# Designing a minibinder for pyruvate formate lyase-activating protein

The site considered here, on bacterial pyruvate formate lyase-activating protein, mixes oily and aromatic side chains with acidic and basic ones. Covering such a surface displaces water from all of them, so a binder must balance the reward for burying nonpolar groups against the cost of burying charges.

Target sequence: MSNPPDSPTLHEDAQPRHAHGEDQSEKHGLVFNIQHFTIHDGPGIRTEVFLKGCALSCKWCSNPESISARQEPGVYASRCIGIDKCGYCLKVCSQCDQGVFLSHDNKITGIDPRLCTGCMQCADECPADAIVVWGNKMSVEEVMAEILDDLPFYEKSGGGVTISGGDPLIQWPFTLKILKQCRHHQIHTCVETELYCNPSILDAIYPHTDLVITDIKHMNSDRHRQYTGVENARILDNICKTVEMGKALIIRIPVIPGHNDSHENIRETATFISEELSNQVMQVQLLPYRPLGLEKYASLNRSYPLSDLQAYDIRKQKKELDHLVELMCLQGVPAVVGSSTQIV

Starting binder, a helical miniprotein of 91 residues: SVFDEIEQSMEEIDALDVTDKERAELYAEVAQSYDINKLSKLDLKAMIYVIEATEKTYRNSGDYDQEFLRNLEEKKQATKAQLEYLERLDS

All structures and binding effects below are computed, and none has been tested experimentally. Each candidate adds one mutation to the baseline, the best design up to that point.

## Candidate 1

What happens to binding when the binder carries valine in place of Tyr49? Binding is predicted to deteriorate. This third-helix mutation exchanges a large aromatic ring for a short, branched side chain less suited to helices. Neither design can be placed reliably on the target, so contacts cannot explain the result.

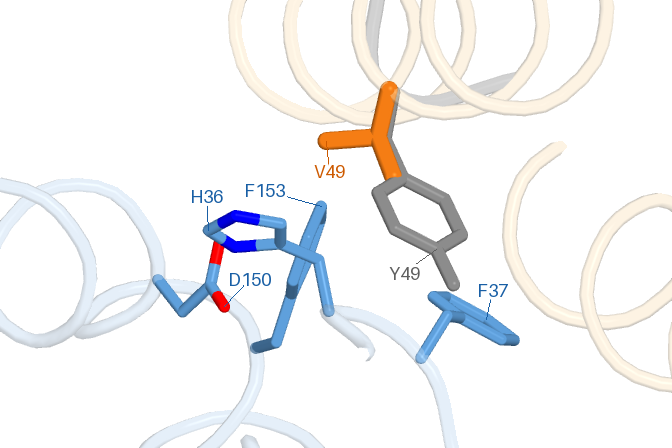
Valine (orange) in place of Tyr49 (gray), with the old binder laid onto the new pose and target His36, Phe37, Asp150 and Phe153 in blue. Each close-up shows one of several predicted models, with close polar atoms joined by dashes; the description keeps to bonds found in a majority of the models.

## Candidate 2

How does tyrosine in place of Phe3 alter the interaction with the target? The modeled interaction is diminished. The first-helix ring gains a hydroxyl, which can be costly to bury without a partner, but both binding arrangements are too uncertain to confirm that cause.

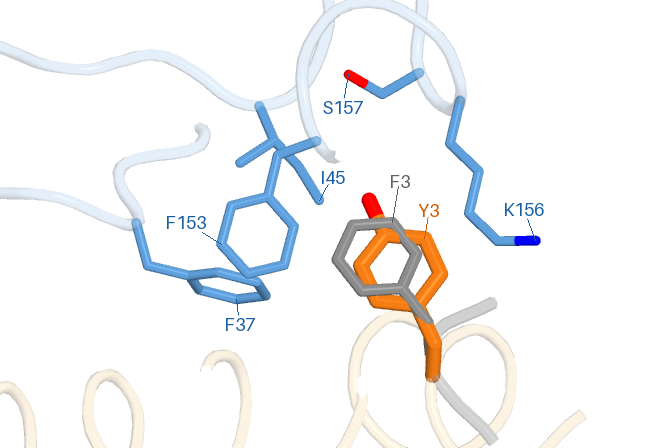
Tyrosine in place of Phe3, with target Phe37, Ile45, Phe153, Lys156 and Ser157.

## Candidate 3

Should a binder with aspartate in place of Leu42 bind worse than the baseline? Yes, it is expected to bind worse. Aspartate brings a negative charge to the third helix and favors helices less than leucine does. Either could matter, though there are no dependable contacts to compare.

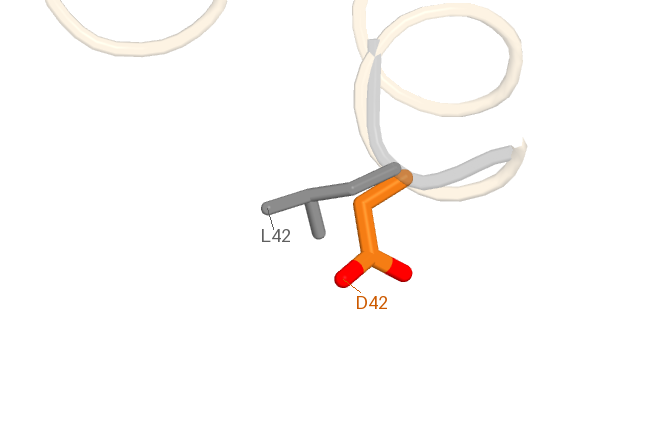
Aspartate in place of Leu42, with the old binder laid onto the new pose and no target residue near enough to draw.

## Candidate 4

Does alanine in place of Leu42 cost anything in binding? Yes, predicted binding drops. Alanine is uncharged and suits helices, so the loss of leucine's nonpolar bulk is a more plausible common cause for both results here. The binder's placement remains unresolved.

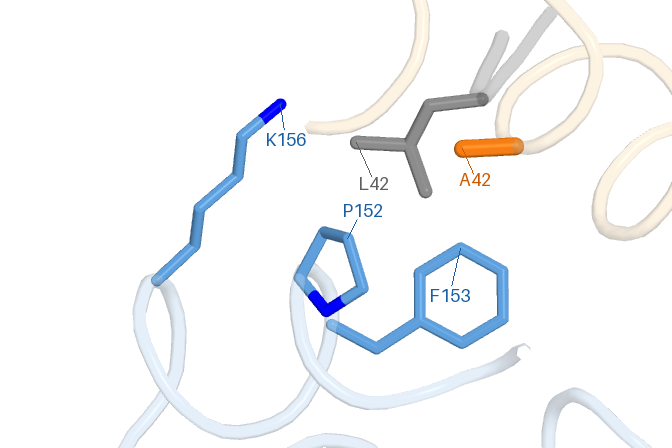
Alanine in place of Leu42, with target Pro152, Phe153 and Lys156.

## Candidate 5

What happens to binding with isoleucine in place of Ala46? It is predicted to weaken, and the starting design remains the baseline. A bulkier, branched side chain might crowd this part of the third helix, but no trustworthy model of the complex is available to check.

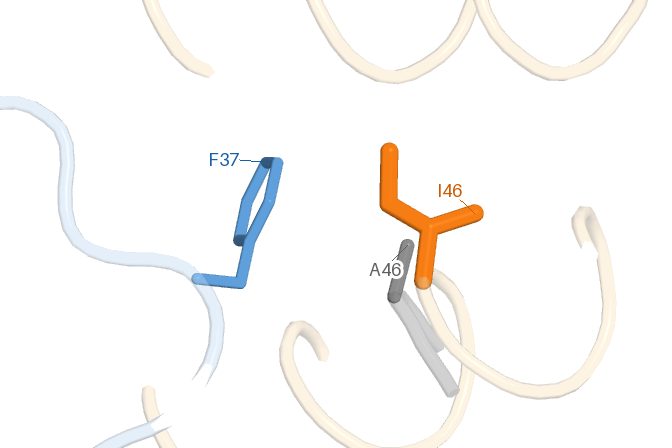
Isoleucine in place of Ala46, with target Phe37.

## Candidate 6

How does leucine in place of Glu11 change the interaction? The predicted interaction is greatly enhanced. With glutamate, the binder had no well-defined position. Now it has one, with Leu11 on its first helix resting against Ile39 in a target loop. An oily neighbor probably suits that isoleucine better than a carboxylate, which prefers water. Leu11 is carried forward.

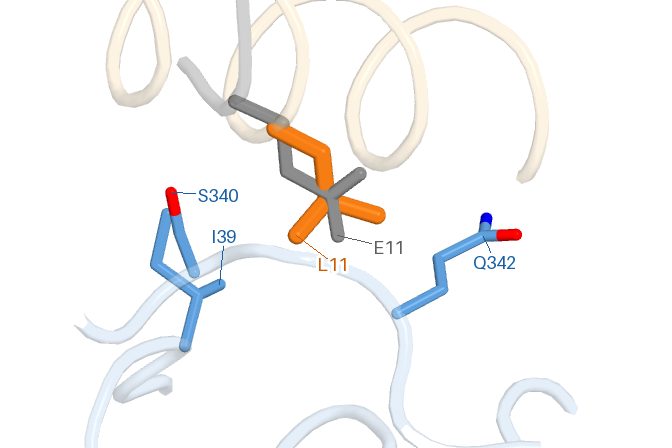
Leucine in place of Glu11, with target Ile39, Ser340 and Gln342.

## Candidate 7

Should tyrosine in place of Glu7 leave binding worse than the new baseline? No, it is predicted to be far better. The first-helix glutamate touched only target Ile45, whereas tyrosine spans target Gly44, Ile45 and Ser157. Binder Phe3 also gains contact with Ile45. Glycine's lack of a side chain may let the broad ring lie close to this loop. Tyr7 joins Leu11 in the baseline.

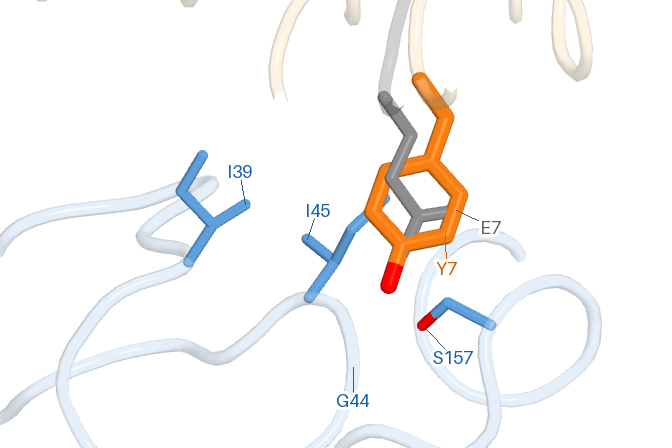
Tyrosine in place of Glu7, with target Ile39, Gly44, Ile45 and Ser157.

## Candidate 8

Does tyrosine in place of Phe3 cost any binding on this baseline? No, computed binding holds about level. The ring keeps target Ile45 and Phe153, loses Phe37 and Lys156, and hydrogen-bonds to the backbone of Pro152. Binder Tyr7 gains target Phe37, Ile39 and a hydrogen bond to the Gly44 backbone, while binder Leu42 loses target Lys156.

These shifts may cancel, and Phe3 stays. The same mutation fared worse in the starting design, so its effect appears to depend on the surrounding sequence.

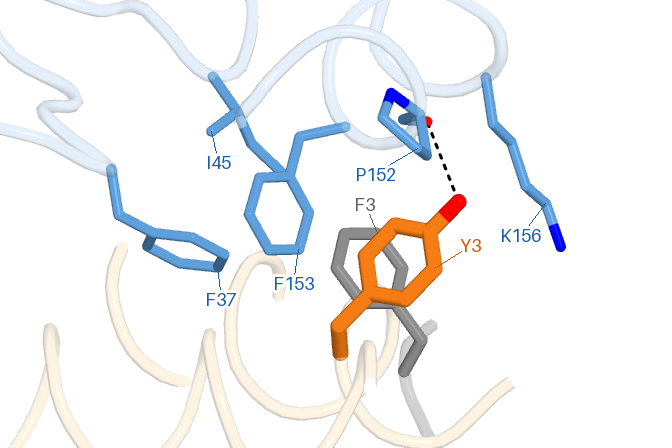
Tyrosine in place of Phe3, with target Phe37, Ile45, Pro152, Phe153 and Lys156.

## Candidate 9

What happens when the binder carries leucine in place of Tyr7? Predicted binding deteriorates sharply. Leucine still meets target Ile45 and Ser157 but misses Gly44, and binder Phe3 and Ala46 both lose target Phe37. Nonpolar character alone seems insufficient: the ring's size and shape may help seat both the first and third helices. Tyr7 is retained.

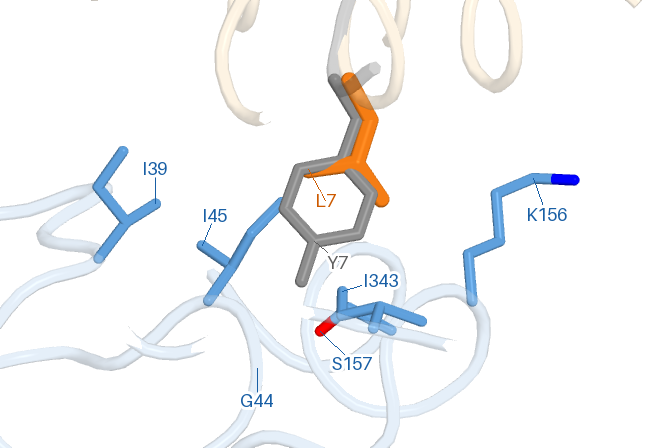
Leucine in place of Tyr7, with target Ile39, Gly44, Ile45, Lys156, Ser157 and Ile343.

## Candidate 10

How does tyrosine in place of Asp20 affect the interaction? The modeled strength is essentially unaltered. On the second helix, aspartate forms a salt bridge with target Arg290, while tyrosine lies against both Arg290 and Leu292. The added packing may just repay the lost charge pair. Asp20 stays.

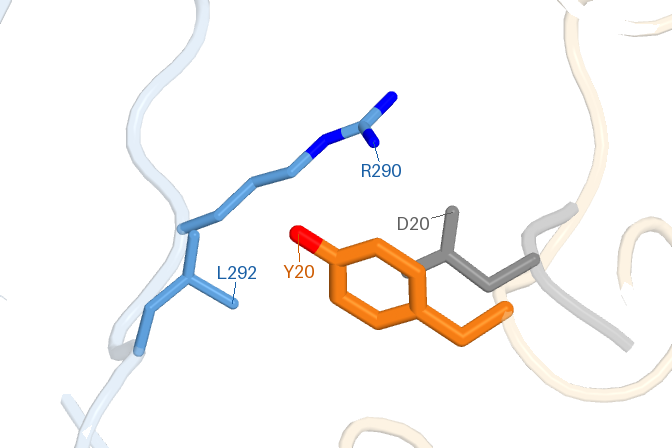
Tyrosine in place of Asp20, with target Arg290 and Leu292.

## Candidate 11

Should methionine in place of Asp4 make the binder worse than the baseline? No, it is expected to bind better. The first-helix aspartate had no consistent partner, but methionine reaches target Lys156 and Ser157. Its flexible, nonpolar chain may suit the hydrocarbon stem of that lysine.

Binder Tyr7 meanwhile trades target Ser157 for Phe37, Ile39 and a hydrogen bond to the Gly44 backbone. Binder Asp14 loses contact with target Ile39 and a hydrogen bond to Ser340. Met4 enters the baseline.

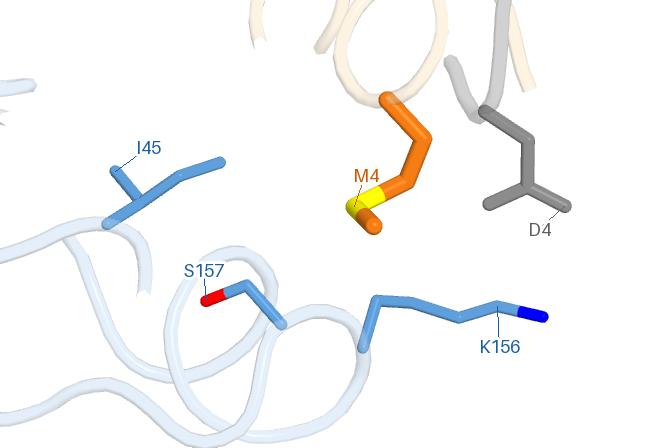
Methionine in place of Asp4, with target Ile45, Lys156 and Ser157.

## Candidate 12

Does glycine in place of Ala46 sacrifice any binding? No, predicted binding roughly holds. Alanine's methyl sits against target Phe37 and Phe153, which glycine only grazes. Binder Met10 loses target Phe37 and binder Leu11 loses target Ile39, while binder Thr19 gains target Arg315. These contacts do not clearly explain the tolerance. Ala46 is kept.

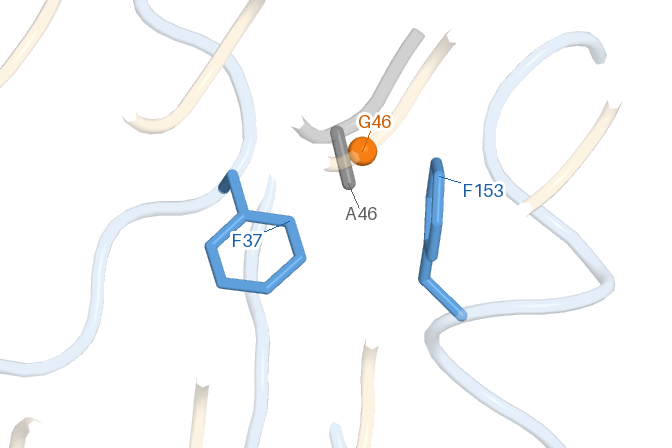
Glycine in place of Ala46, with target Phe37 and Phe153.

## Candidate 13

What becomes of binding with serine in place of Lys45? It is predicted to stay level. The third-helix lysine forms a salt bridge with target Asp149, whereas serine finds no lasting contact. Water competes for charged groups, which may explain why this pair adds little. The baseline is unchanged.

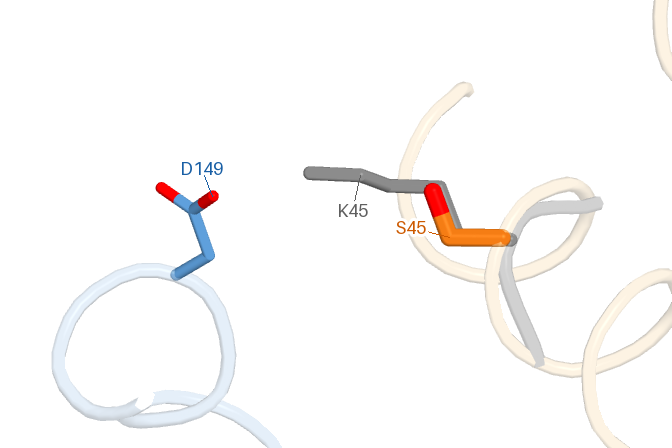
Serine in place of Lys45, with target Asp149.

## Candidate 14

How does phenylalanine in place of Asp17 alter the interaction? Computed binding is much the same. In this binder loop, aspartate touches only target Lys318. Phenylalanine adds target Pro288, Ile314, Leu321 and Val337, although binder Met10 loses target Ile39. Why the wider contact brings no benefit is unclear, and Asp17 remains.

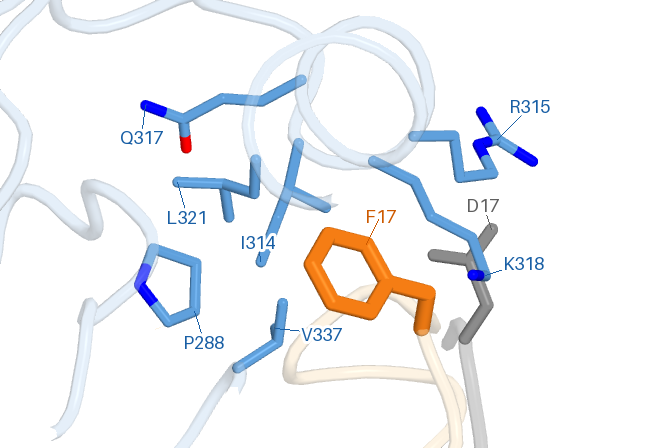
Phenylalanine in place of Asp17, with target residues including Pro288, Ile314, Lys318, Leu321 and Val337.

## Candidate 15

Should arginine in place of Lys45 weaken binding relative to the baseline? No, it is expected to be about the same. The salt bridge moves from target Asp149 to Asp150, while arginine touches Asp149 and hydrogen-bonds to its backbone. Since serine also performs similarly, charge pairing here probably contributes little. Lys45 stays.

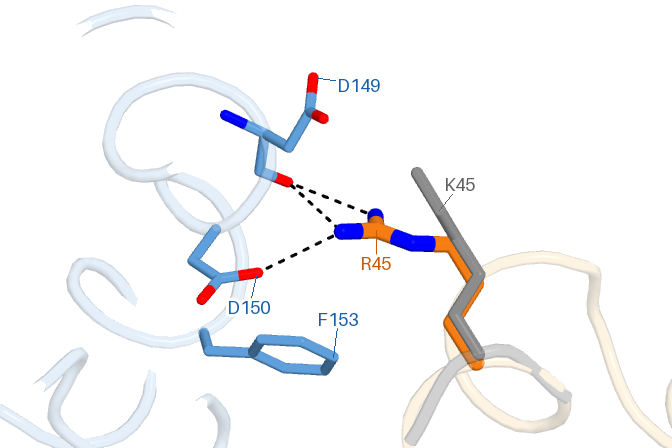
Arginine in place of Lys45, with target Asp149, Asp150 and Phe153.

## Candidate 16

Does valine in place of Leu42 carry a binding cost? No appreciable cost is predicted. Both side chains rest on target Pro152 and Phe153, though binder Asp17 loses target Lys318. Valine may preserve nonpolar bulk that alanine and aspartate lack, but those were tried on a different baseline. Leu42 is retained.

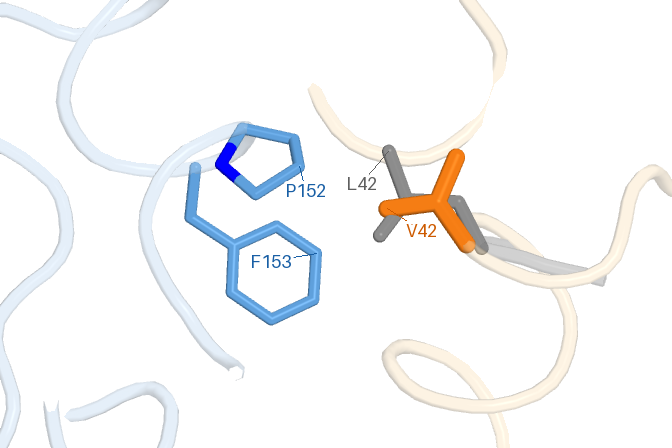
Valine in place of Leu42, with target Pro152 and Phe153.

## What this target wants from a binder

The best design overall is candidate 11, with methionine in place of Asp4, tyrosine in place of Glu7 and leucine in place of Glu11. It is predicted to bind far better than the start, and its interface is modeled with confidence.

Final sequence: SVFMEIYQSMLEIDALDVTDKERAELYAEVAQSYDINKLSKLDLKAMIYVIEATEKTYRNSGDYDQEFLRNLEEKKQATKAQLEYLERLDS

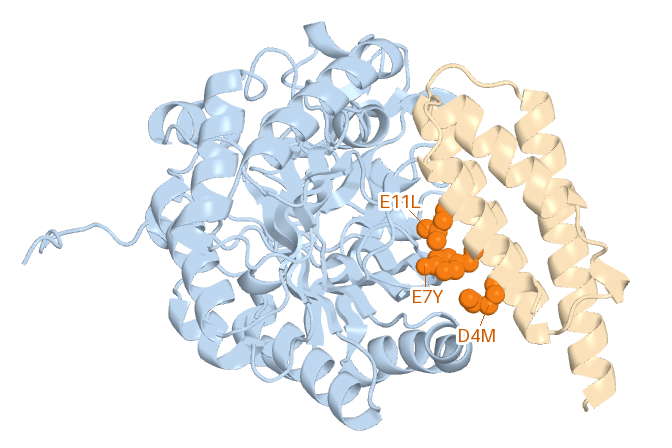
The final complex, with the target pale blue, the binder pale orange and the side chains that differ from the start as orange spheres.

The predictions favor a largely nonpolar first-helix face. Binder position 7 prefers tyrosine, which covers target Phe37, Ile39, Gly44 and Ile45 and makes a backbone hydrogen bond. Position 11 favors leucine against target Ile39, and position 4 favors methionine beside target Lys156 and Ser157. Phenylalanine at position 3 extends this face to target Phe153.

On the binder's third helix, the models favor a medium-sized nonpolar residue at 42, a small one at 46 and tyrosine at 49, together covering target Phe37, Pro152 and Phe153. Binder positions 17, 20 and 45 look more permissive, and extra contacts there bring no predicted gain.

The predictions argue against acidic residues at binder positions 4, 7, 11 and 42, and against leucine at 7. They also disfavor alanine at 42, isoleucine at 46 and valine at 49, although these results, like that for aspartate at 42, come from designs whose placement on the target is uncertain.